Interviewer: What chemical problem does this site on HemS, a hemin transport protein from Burkholderiales, pose for an antibody?

Designer: It mixes acidic side chains, lysines and hydrophobic patches across helices and strands, so a binder must pair opposite charges while covering the nonpolar surface between them. Every structure and binding outcome here is computed, not measured.

Interviewer: The target sequence is: MQPLDKSCVLDLLKDAALEKVSIMAFVGNAGMIQIHSGPVHKIAVMGPWINILDARFNLHLREDHIASAWVVKKPTVDGLVTSVELFDAKGDTIVMFFGERKPGTHELCEWRNVVERVAREGELCAA

The starting antibody is: VH: EVQLQQSGGELAKPGASVKMSCKSSGYDFTQLEMHWAKQAAGAGLEWIGYIDPYDGAAAYNAAFKGKATLAADKSSSTAYMAAAALTSEDSAVYYCAREYRRYLDYWGQGTTLTVSS VL: DVLMTQAPLTLPVSLGDQASISCRSSQALNPNSKIAFLEWYLQKPGQSPALLIYKASNRYSGVPDRFSGSGSGTDFTLKISRVEAEDLGVYYCFQSKYLPKTFGGGTKLEIK

Backbone model:
């Protein structure tokens, strides 16, 4: 697990939108998990809100409620899978982002590239 | 290749209005905010505001509220800045610049506005 | 508004010298983060501003490694290890954290 500066979450989402990267977003609680799969079309910032805007998908994320963010690399039978996971101040998961993937395939190179680029820039700033 | 091509220089009388343009190419115009900055002769850069071409939402430096109006035309990939009630203090070079993430990575060549005395 | 103060206003140098330009903000640019949203731009004579450094210390693509940015909180520095003729012009710091976004007053790097 690698820490990601929470201010880089916007960078990640904007890069994914500009580069037309197809993602999966997992949001849930004790009673459910919602999964979205598809490209990120537009990222708009309105006050403390980071918004993913699409015809069939709206995700509204309070940037000021993100306490920590992490890049997680998970070995699987299909190779390495990279997620970006956001947590609130209580340590509960807000959302998890993955590159869109079907079982039996490697993760999208474009997703891995965006995540690694954003993570390197965050790490460089922290040094 | 990303390019921002700004409209030609303007000569205006006091009290008039002007509208200048910033035509973009080489990227999806609706994906990234467009910023505007002013540089009076011999002076530094002053941030005017930005517009999100996706939905037309804009934010302004308080110093330019009522002076500058930002607009975007998706069909032509062109951003506009209008300035009203011109005075000699509005004489400056005006730049457009696109925002990548939070920094301004490509700038237009500038439009010179001269307001006669 | 976040006030950005640069020093010096004019920096005369000889080619090959080290140059150091400071930028101070009236508010911390990274109050809850390791990343400061502070950029440096160079405006060469007769040209538009061009990005040099983003997030206080990251060189933009194509920027020579003789340029380095450092700092955090309210105090930031741009250094040029060996000044070349192509480095002459006006340097602006820019804070991109808060609205309105604000530029420093500029530092003119010129030949002695």
């Amino acid at each position: 697990m690698q820490p990601l500066d929470k201010s880089c979450v916007l960078d990640l989402l904007k890069d994914a939108a500009l580069e037309k990267v197809s993602i999966m977003a997992f949001v849930g609680n004790a009673g459910m998990i919602q999964i979205h799969s598809g490209p990120v079309h537009k990222i708009a910032v309105m006050g403390p809100w980071i918004n993913i805007l699409d015809a069939r998908f709206n995700l509204h994320l309070r940037e000021d409620h993100i306490a920590s963010a992490w890049v997680v690399k998970k070995p699987t039978v299909d190779g390495l899978v990279t997620s970006v996971e956001l947590f609130d101040a209580k340590g509960d998961t807000i959302v998890m982002f993955f590159g869109e993937r079907k079982p039996g395939t490697h993760e999208l190179c474009e997703w891995r590239n965006v995540v690694e680029r954003v993570a390197r820039e965050g790490e460089l700033c922290a040094a | 290749e990303v390019q921002l091509q700004q409209s030609g220089g303007e000569l205006a009388k006091p009290g008039a209005s002007v509208k200048m343009s910033c035509k973009s190419s080489g990227y999806d115009f609706t994906q990234l905010e467009m910023h505007w900055a002013k540089q009076a002769a011999g002076a530094g850069l002053e941030w005017i505001g930005y517009i999100d071409p996706y939905d037309g939402a804009a934010a302004y430096n308080a110093a330019f509220k009522g002076k500058a109006t930002l607009a975007a035309d998706k069909s032509s990939s062109t951003a506009y800045m209008a300035a009203a009630a011109l005075t000699s203090e509005d004489s400056a070079v005006y730049y457009c610049a696109r925002e990548y993430r939070r920094y301004l990575d490509y700038w237009g060549q500038g439009t010179t506005l001269t307001v006669s005395s | 508004d976040v006030l950005m103060t640069q020093a010096p206003l004019t920096l005369p140098v000889s080619l090959g010298d080290q140059a150091s330009i400071s930028c101070r903000s009236s508010q911390a640019l990274n109050p809850n983060s390791k990343i400061a949203f502070l950029e440096w731009y160079l405006q060469k004579p007769g040209q538009s501003p061009a990005l040099l450094i983003y997030k206080a210390s990251n060189r933009y693509s194509g920027v020579p490694d003789r340029f380095s940015g450092s700092g955090s909180g309210t105090d930031f520095t741009l250094k040029i290890s060996r000044v070349e003729a192509e480095d002459l012009g006006v340097y602006y710091c820019f804070q991109s954290k808060y609205l309105p976004k604000t530029f420093g007053g500029g530092t003119k790097l010129e030949i002695k």

Designer: Numbering runs sequentially along each chain. Antibody residues carry VH or VL, and unlabelled residues belong to the target. The template is the best design so far.

Interviewer: The first candidate combines VH D28R and T30I with VL S33K and N58R. VH Asp28 pairs with Lys20, and the VH Thr30 backbone bonds to Lys42. VL Ser33 hydrogen-bonds to Asp5 and Ser7, while VL Asn58 grazes Glu121, Leu124 and Cys125. Is this an improvement?

Designer: No, it's a predicted step backward. VH Ile30 keeps the backbone bond and VL Arg58 reaches the Glu121 backbone, but VH Arg28 sits beside the like-charged Lys20 and VL Lys33 finds no steady partner. VL Tyr54 and Lys55 also lose their polar links to Glu121. Those losses probably outweigh the gains.

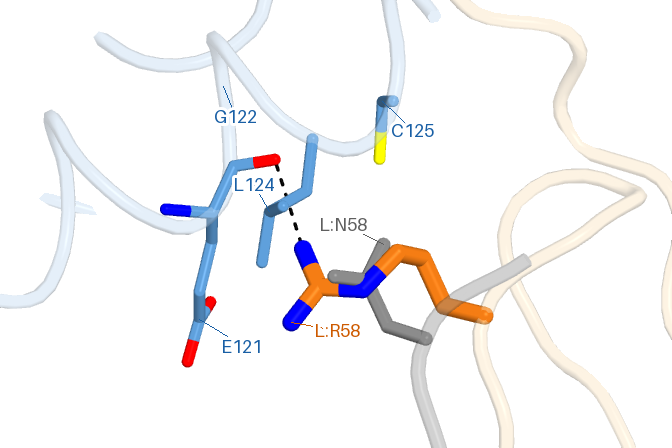
VL N58R near Glu121, Leu124 and Cys125, with the old side chain gray, the new one orange and target residues blue. In every panel, a dashed line is a polar contact in that particular model; the text follows the consensus of the predictions, so the two can differ.

Interviewer: VH Tyr54 in CDR-H2 rests on Lys42, and VL Lys34 in CDR-L1 touches Ala126 and bonds to Asp5 through its backbone. With VH Y54L and VL K34D, would binding get stronger?

Designer: No, it is predicted to weaken sharply, and the model cannot place the antibody reliably. Losing an aromatic ring or putting an acid near Asp5 could each be responsible.

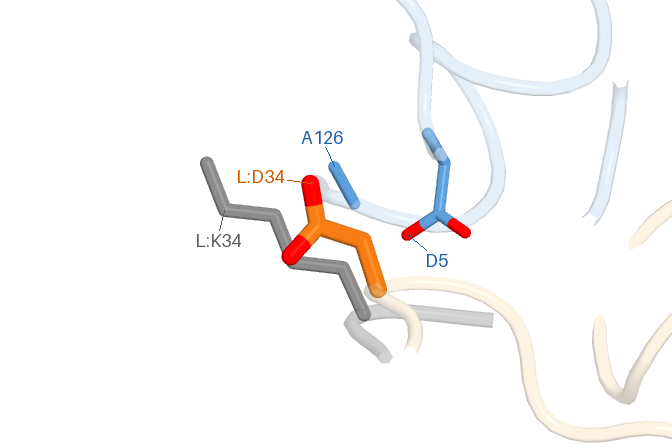
VL K34D near Asp5 and Ala126, with the variant laid onto the earlier pose.

Interviewer: Take VH Q31L and D55I with VL N32D and K34R. VH Gln31 hydrogen-bonds to His41 and Lys42, VH Asp55 has no steady partner, VL Asn32 brushes Lys6, and VL Lys34 contacts Asp5 and Ala126. What would you expect?

Designer: Probably stronger binding, by the prediction, so this becomes the template. VH Leu31 packs against Leu18 and Lys42, VH Ile55 approaches Met46, VL Asp32 forms a salt bridge with Lys6, and VL Arg34 keeps the Asp5 bond. Added hydrophobic cover and the new charge pair plausibly offset lost bridges to Lys20 and Glu121, though no single mutation can be credited.

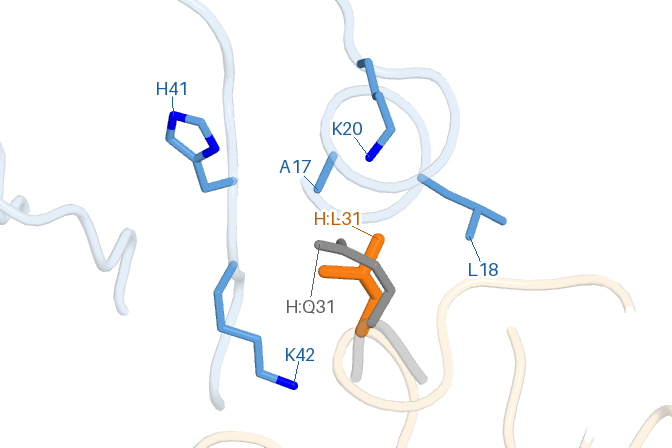
VH Q31L beside Leu18, His41 and Lys42.

Interviewer: VH Asp52 in CDR-H2 forms a salt bridge with Lys42. Does the D52F variant hold on more tightly?

Designer: Seemingly not; its modelled grip loosens greatly. The ring lies against Lys42 and Ala44 but offers no countercharge, and VH Thr30 and Leu31 lose Lys42 too. The aspartate may hold that lysine in place for the neighboring loop.

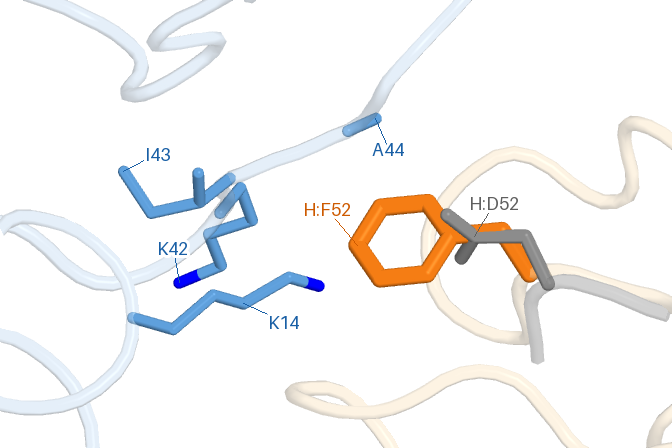
VH D52F beside Lys42, Ile43 and Ala44.

Interviewer: VH Tyr100 in CDR-H3 hydrogen-bonds to Asp15 and touches Leu18, while VL Ser33 bonds to Asp5. Are VH Y100L and VL S33N together harmful or helpful?

Designer: Neither; they are predicted to be roughly neutral, and the template stays. Both replacements make only glancing contact, which suggests those hydrogen bonds contribute little.

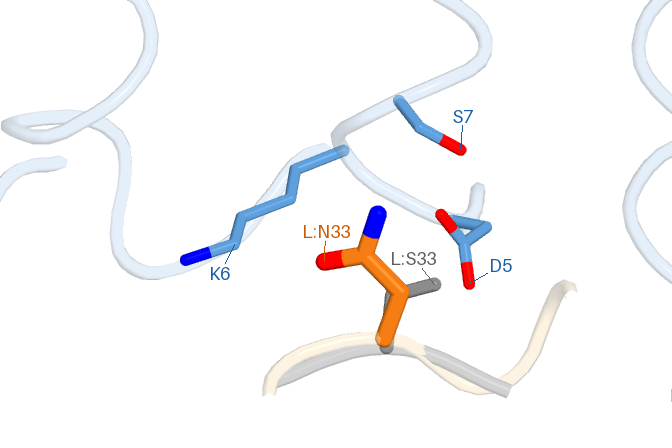
VL S33N near Asp5, Lys6 and Ser7.

Interviewer: VH Tyr54 lies against Lys42 and Leu53, and VH Arg102 touches Leu10 and pairs with Glu63. Would VH Y54F with R102I bind any differently?

Designer: Yes, more weakly in the model. VH Phe54 contacts His41 and Lys42, while VH Ile102 has no steady partner. The lost Glu63 bridge is a plausible cause, though the missing hydroxyl may also matter.

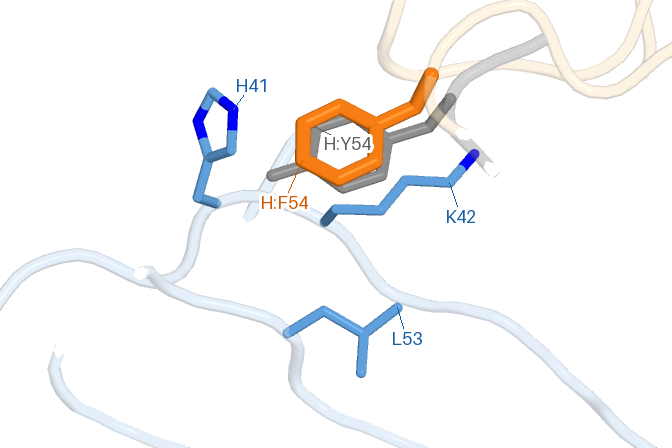
VH Y54F beside His41, Lys42 and Leu53.

Interviewer: Is VH D52M, replacing the aspartate paired with Lys42, an improvement?

Designer: No, it's a computed step backward. Methionine only skims Ala44 and Val45, and VH Thr30 and Leu31 again release Lys42. A flexible side chain and a rigid one lose the same contacts, which points to the missing charge.

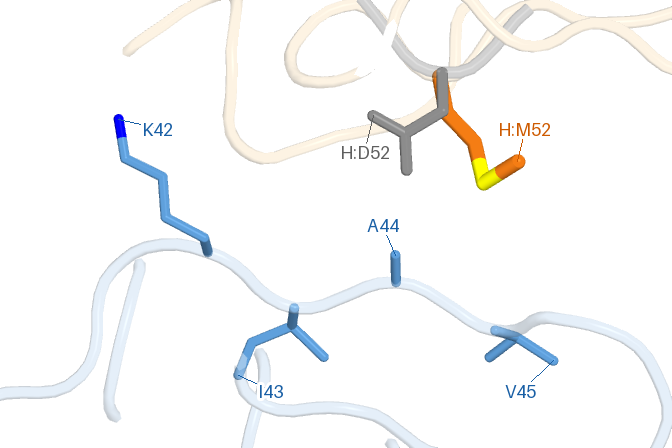
VH D52M near Lys42, Ala44 and Val45.

Interviewer: Consider VH E33D, I55D and R101S with VL I35P. VH Glu33 pairs with Lys14, VH Ile55 grazes Met46, and VH Arg101 bridges Asp15 and Glu121. VL Ile35 rests on Asp5. Would binding strengthen?

Designer: No, it is expected to weaken drastically, with no dependable pose. Serine cannot replace arginine's charge, aspartate has less reach than glutamate, and proline may distort CDR-L1, but their effects cannot be separated.

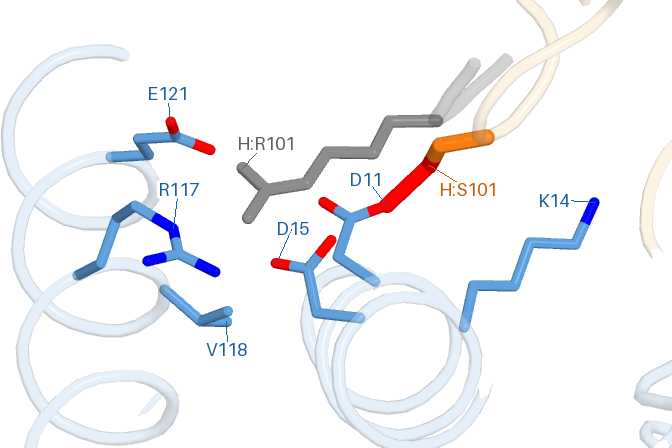
VH R101S amid Asp11, Asp15, Arg117 and Glu121.

Interviewer: VH Tyr103 has no steady target contact, and VL Asn58 in CDR-L2 brushes Glu121 and Leu124. What should VH Y103A with VL N58D do?

Designer: Probably strengthen binding, and the predicted gain is large, so both enter the template. VL Asp58 bonds to the Gly122 backbone, although it sits near the like-charged Glu121. VL Lys55 regains its Glu121 bridge, and VH Arg101 packs there too. VH Ala103 makes no steady contact, so any benefit from it is presumably indirect, perhaps room for the loops to settle.

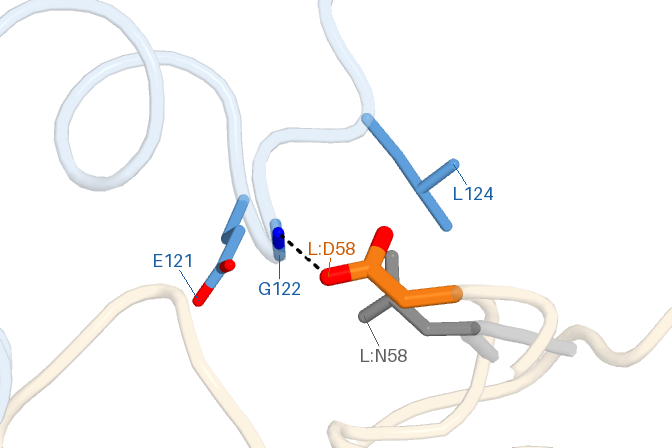
VL N58D beside Glu121, Gly122 and Leu124.

Interviewer: Now VH L31K, I55F and R101K with VL R34Y. VH Leu31 covers Leu18, His41 and Lys42, VH Ile55 touches Met46, and VH Arg101 bridges Asp15 and Glu121. VL Arg34 bonds to Asp5. Does this hold more tightly?

Designer: Seemingly not; the predicted grip is far looser. VH Lys101 keeps both bridges, VH Phe55 adds packing and VL Tyr34 keeps the backbone bond. However, VH Lys31 gives up the hydrophobic cover and brings positive charge near Lys42, making it one reasonable suspect.

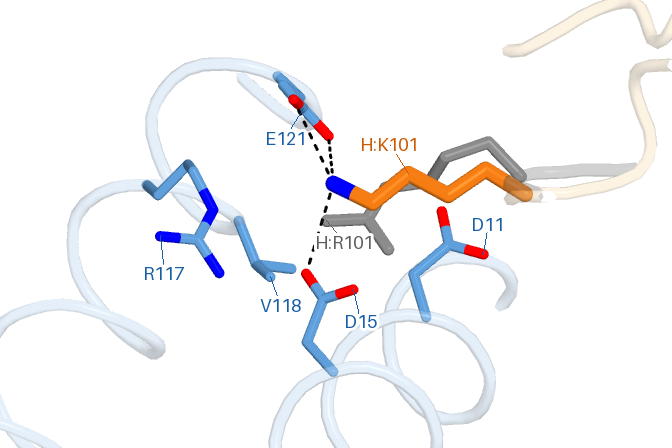
VH R101K amid Asp11, Asp15, Arg117 and Glu121.

Interviewer: VL Asp58 lies against Glu121 and bonds to Gly122. Is D58A harmful or helpful?

Designer: Helpful, the model says, and it joins the template. Alanine just brushes Cys125, while VL Arg34 gains Ala126 and Ala127 and VL Ile35 gains Cys125. Removing an acid beside Glu121 may let the light chain settle against the target's C-terminus.

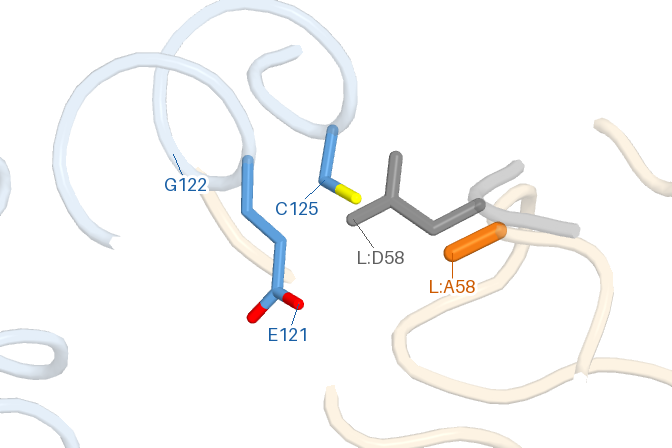
VL D58A near Glu121, Gly122 and Cys125.

Interviewer: VL Ala58 has only that light touch on Cys125. Would A58N bind differently?

Designer: Yes, it is predicted to bind more weakly. Asparagine presses against Glu121, and VL Arg34 loses Ala126 and Ala127. Since asparagine is neutral, alanine's advantage probably involves its small size as well as its lack of charge.

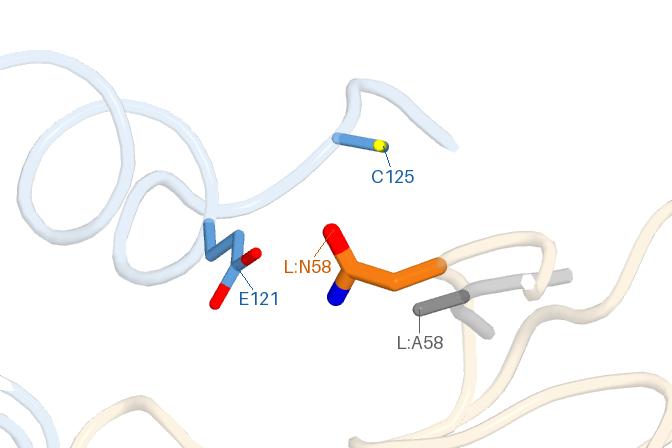
VL A58N near Glu121 and Cys125.

Interviewer: Suppose VL A58N, at that same edge, comes with VH E33N, replacing the CDR-H1 partner of Lys14. Is that an improvement?

Designer: No, it's a large predicted step backward. VL Asn58 again meets Glu121, VH Asn33 has no steady partner, and the VH Asp52 bridge to Lys42 goes too. The drop exceeds that from VL A58N alone, suggesting that the glutamate helps anchor the heavy chain.

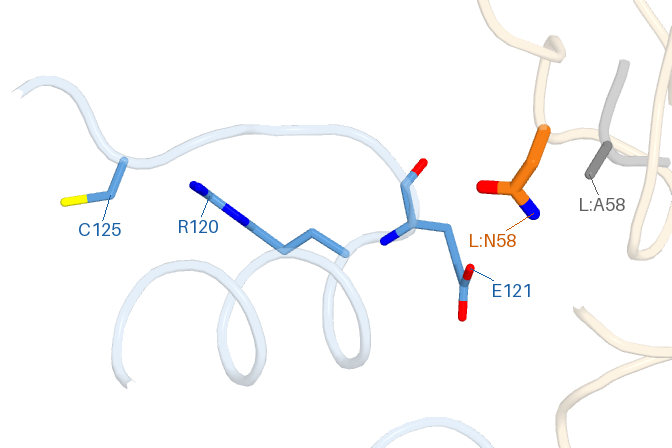
VL A58N near Arg120, Glu121 and Cys125.

Interviewer: VH Tyr54 contacts Lys42 and Leu53, and VH Ile55 contacts Met46. With VH Y54F and I55R, would binding get stronger?

Designer: No, the model has it weakening. VH Phe54 keeps both contacts and VH Arg55 lies on Ala44 and Met46, but VH Thr30, Leu31 and Asp52 lose their hold on Lys42. A nearby positive charge may disturb that lysine, though the tyrosine mutation could share the blame.

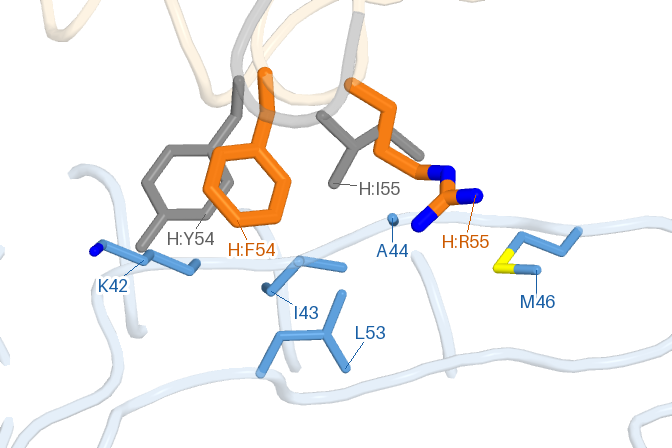
VH Y54F and I55R beside Lys42, Ala44, Met46 and Leu53.

Interviewer: VL Ile35 packs against Asp5, Gly122 and Cys125. What would you expect from I35M?

Designer: Probably weaker binding, as computed. Methionine touches the same residues, but VL Arg34 loses its Ala127 bond and VL Tyr54 its Glu121 bond. Isoleucine's branched shape may position its neighbors better.

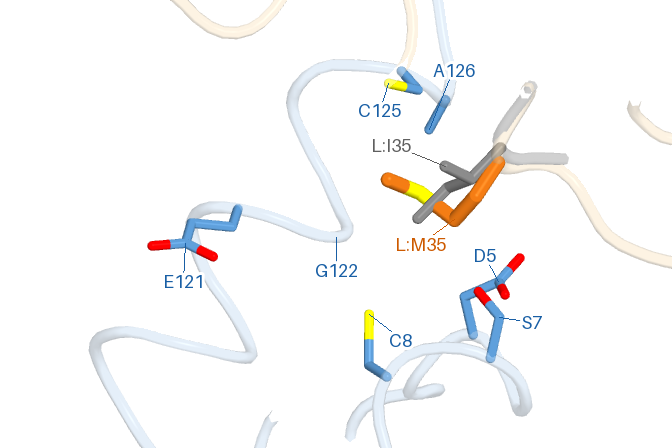
VL I35M beside Asp5, Gly122 and Cys125.

Interviewer: VL Ser57 in CDR-L2 skims Leu124 and Cys125. Does S57Q hold more tightly?

Designer: Seemingly not; its predicted grip stays similar, so serine remains. Glutamine packs against Cys125 and bonds to its backbone, but such a bond at the rim may merely replace one to water.

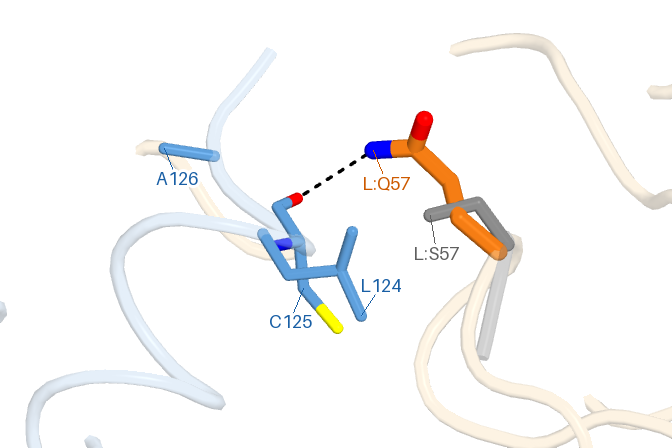
VL S57Q near Leu124, Cys125 and Ala126.

Interviewer: Take VH L31S, Y54F and R102L with VL R34Y. VH Leu31 and Tyr54 flank Lys42, VH Arg102 pairs with Glu63, and VL Arg34 holds Asp5, Ala126 and Ala127. Harmful or helpful?

Designer: Very harmful, by the prediction, and the pose shifts. VH Ser31 makes only faint contact and VH Phe54 none that lasts. VH Leu102 moves onto Leu10, Lys14 and Val45, VL Tyr34 moves to Lys6, Glu63 and Asp64, and the VH Glu33 bridge to Lys14 breaks. Several anchors probably fail together.

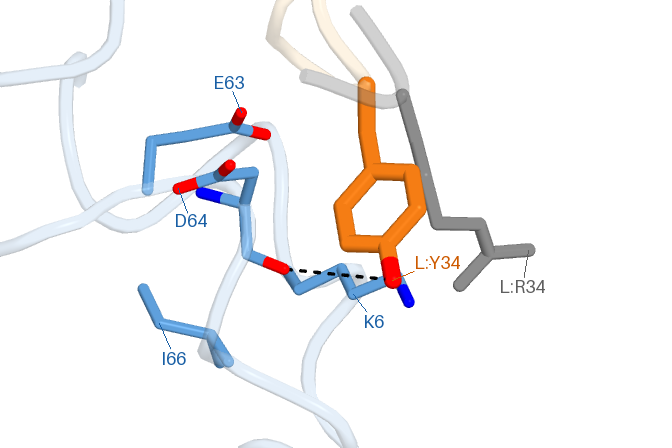
VL R34Y near Lys6, Glu63 and Asp64, with the old binder laid onto the new pose.

Interviewer: Which design comes out best overall?

Designer: The one carrying VH Q31L, D55I and Y103A with VL N32D, K34R and N58A. It is predicted to bind far better than the start, with a confidently modelled interface.

Its sequence is: VH: EVQLQQSGGELAKPGASVKMSCKSSGYDFTLLEMHWAKQAAGAGLEWIGYIDPYIGAAAYNAAFKGKATLAADKSSSTAYMAAAALTSEDSAVYYCAREYRRALDYWGQGTTLTVSS VL: DVLMTQAPLTLPVSLGDQASISCRSSQALNPDSRIAFLEWYLQKPGQSPALLIYKASARYSGVPDRFSGSGSGTDFTLKISRVEAEDLGVYYCFQSKYLPKTFGGGTKLEIK

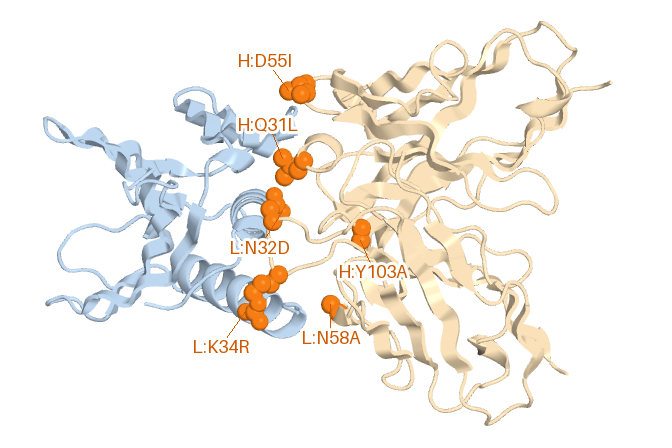
The final complex, with the target pale blue, the antibody pale orange and side chains that differ from the start as orange spheres.

Interviewer: What does this target want from a binder?

Designer: The predictions favor acids facing its lysines, most clearly VH Asp52 at Lys42 and VH Glu33 at Lys14. They also favor branched VL Ile35 and small VL Ala58 near the C-terminus.

On evidence from combined mutations or modelled contacts alone, they favor VL Asp32 at Lys6, hydrophobic VH Leu31 and Ile55 over Leu18 and Met46, and keeping VH Tyr54 and Ala103. Positive VH Arg101, VH Arg102 and VL Lys55 meet the acidic Asp11, Asp15, Glu63 and Glu121, while VL Arg34 holds the chain ends. VH 100, VL 33 and VL 57 look more tolerant.

The predictions argue against trading the lysine-facing acids for uncharged side chains, placing an acid or amide at VL 58 and, less certainly, adding positive charge near Lys42.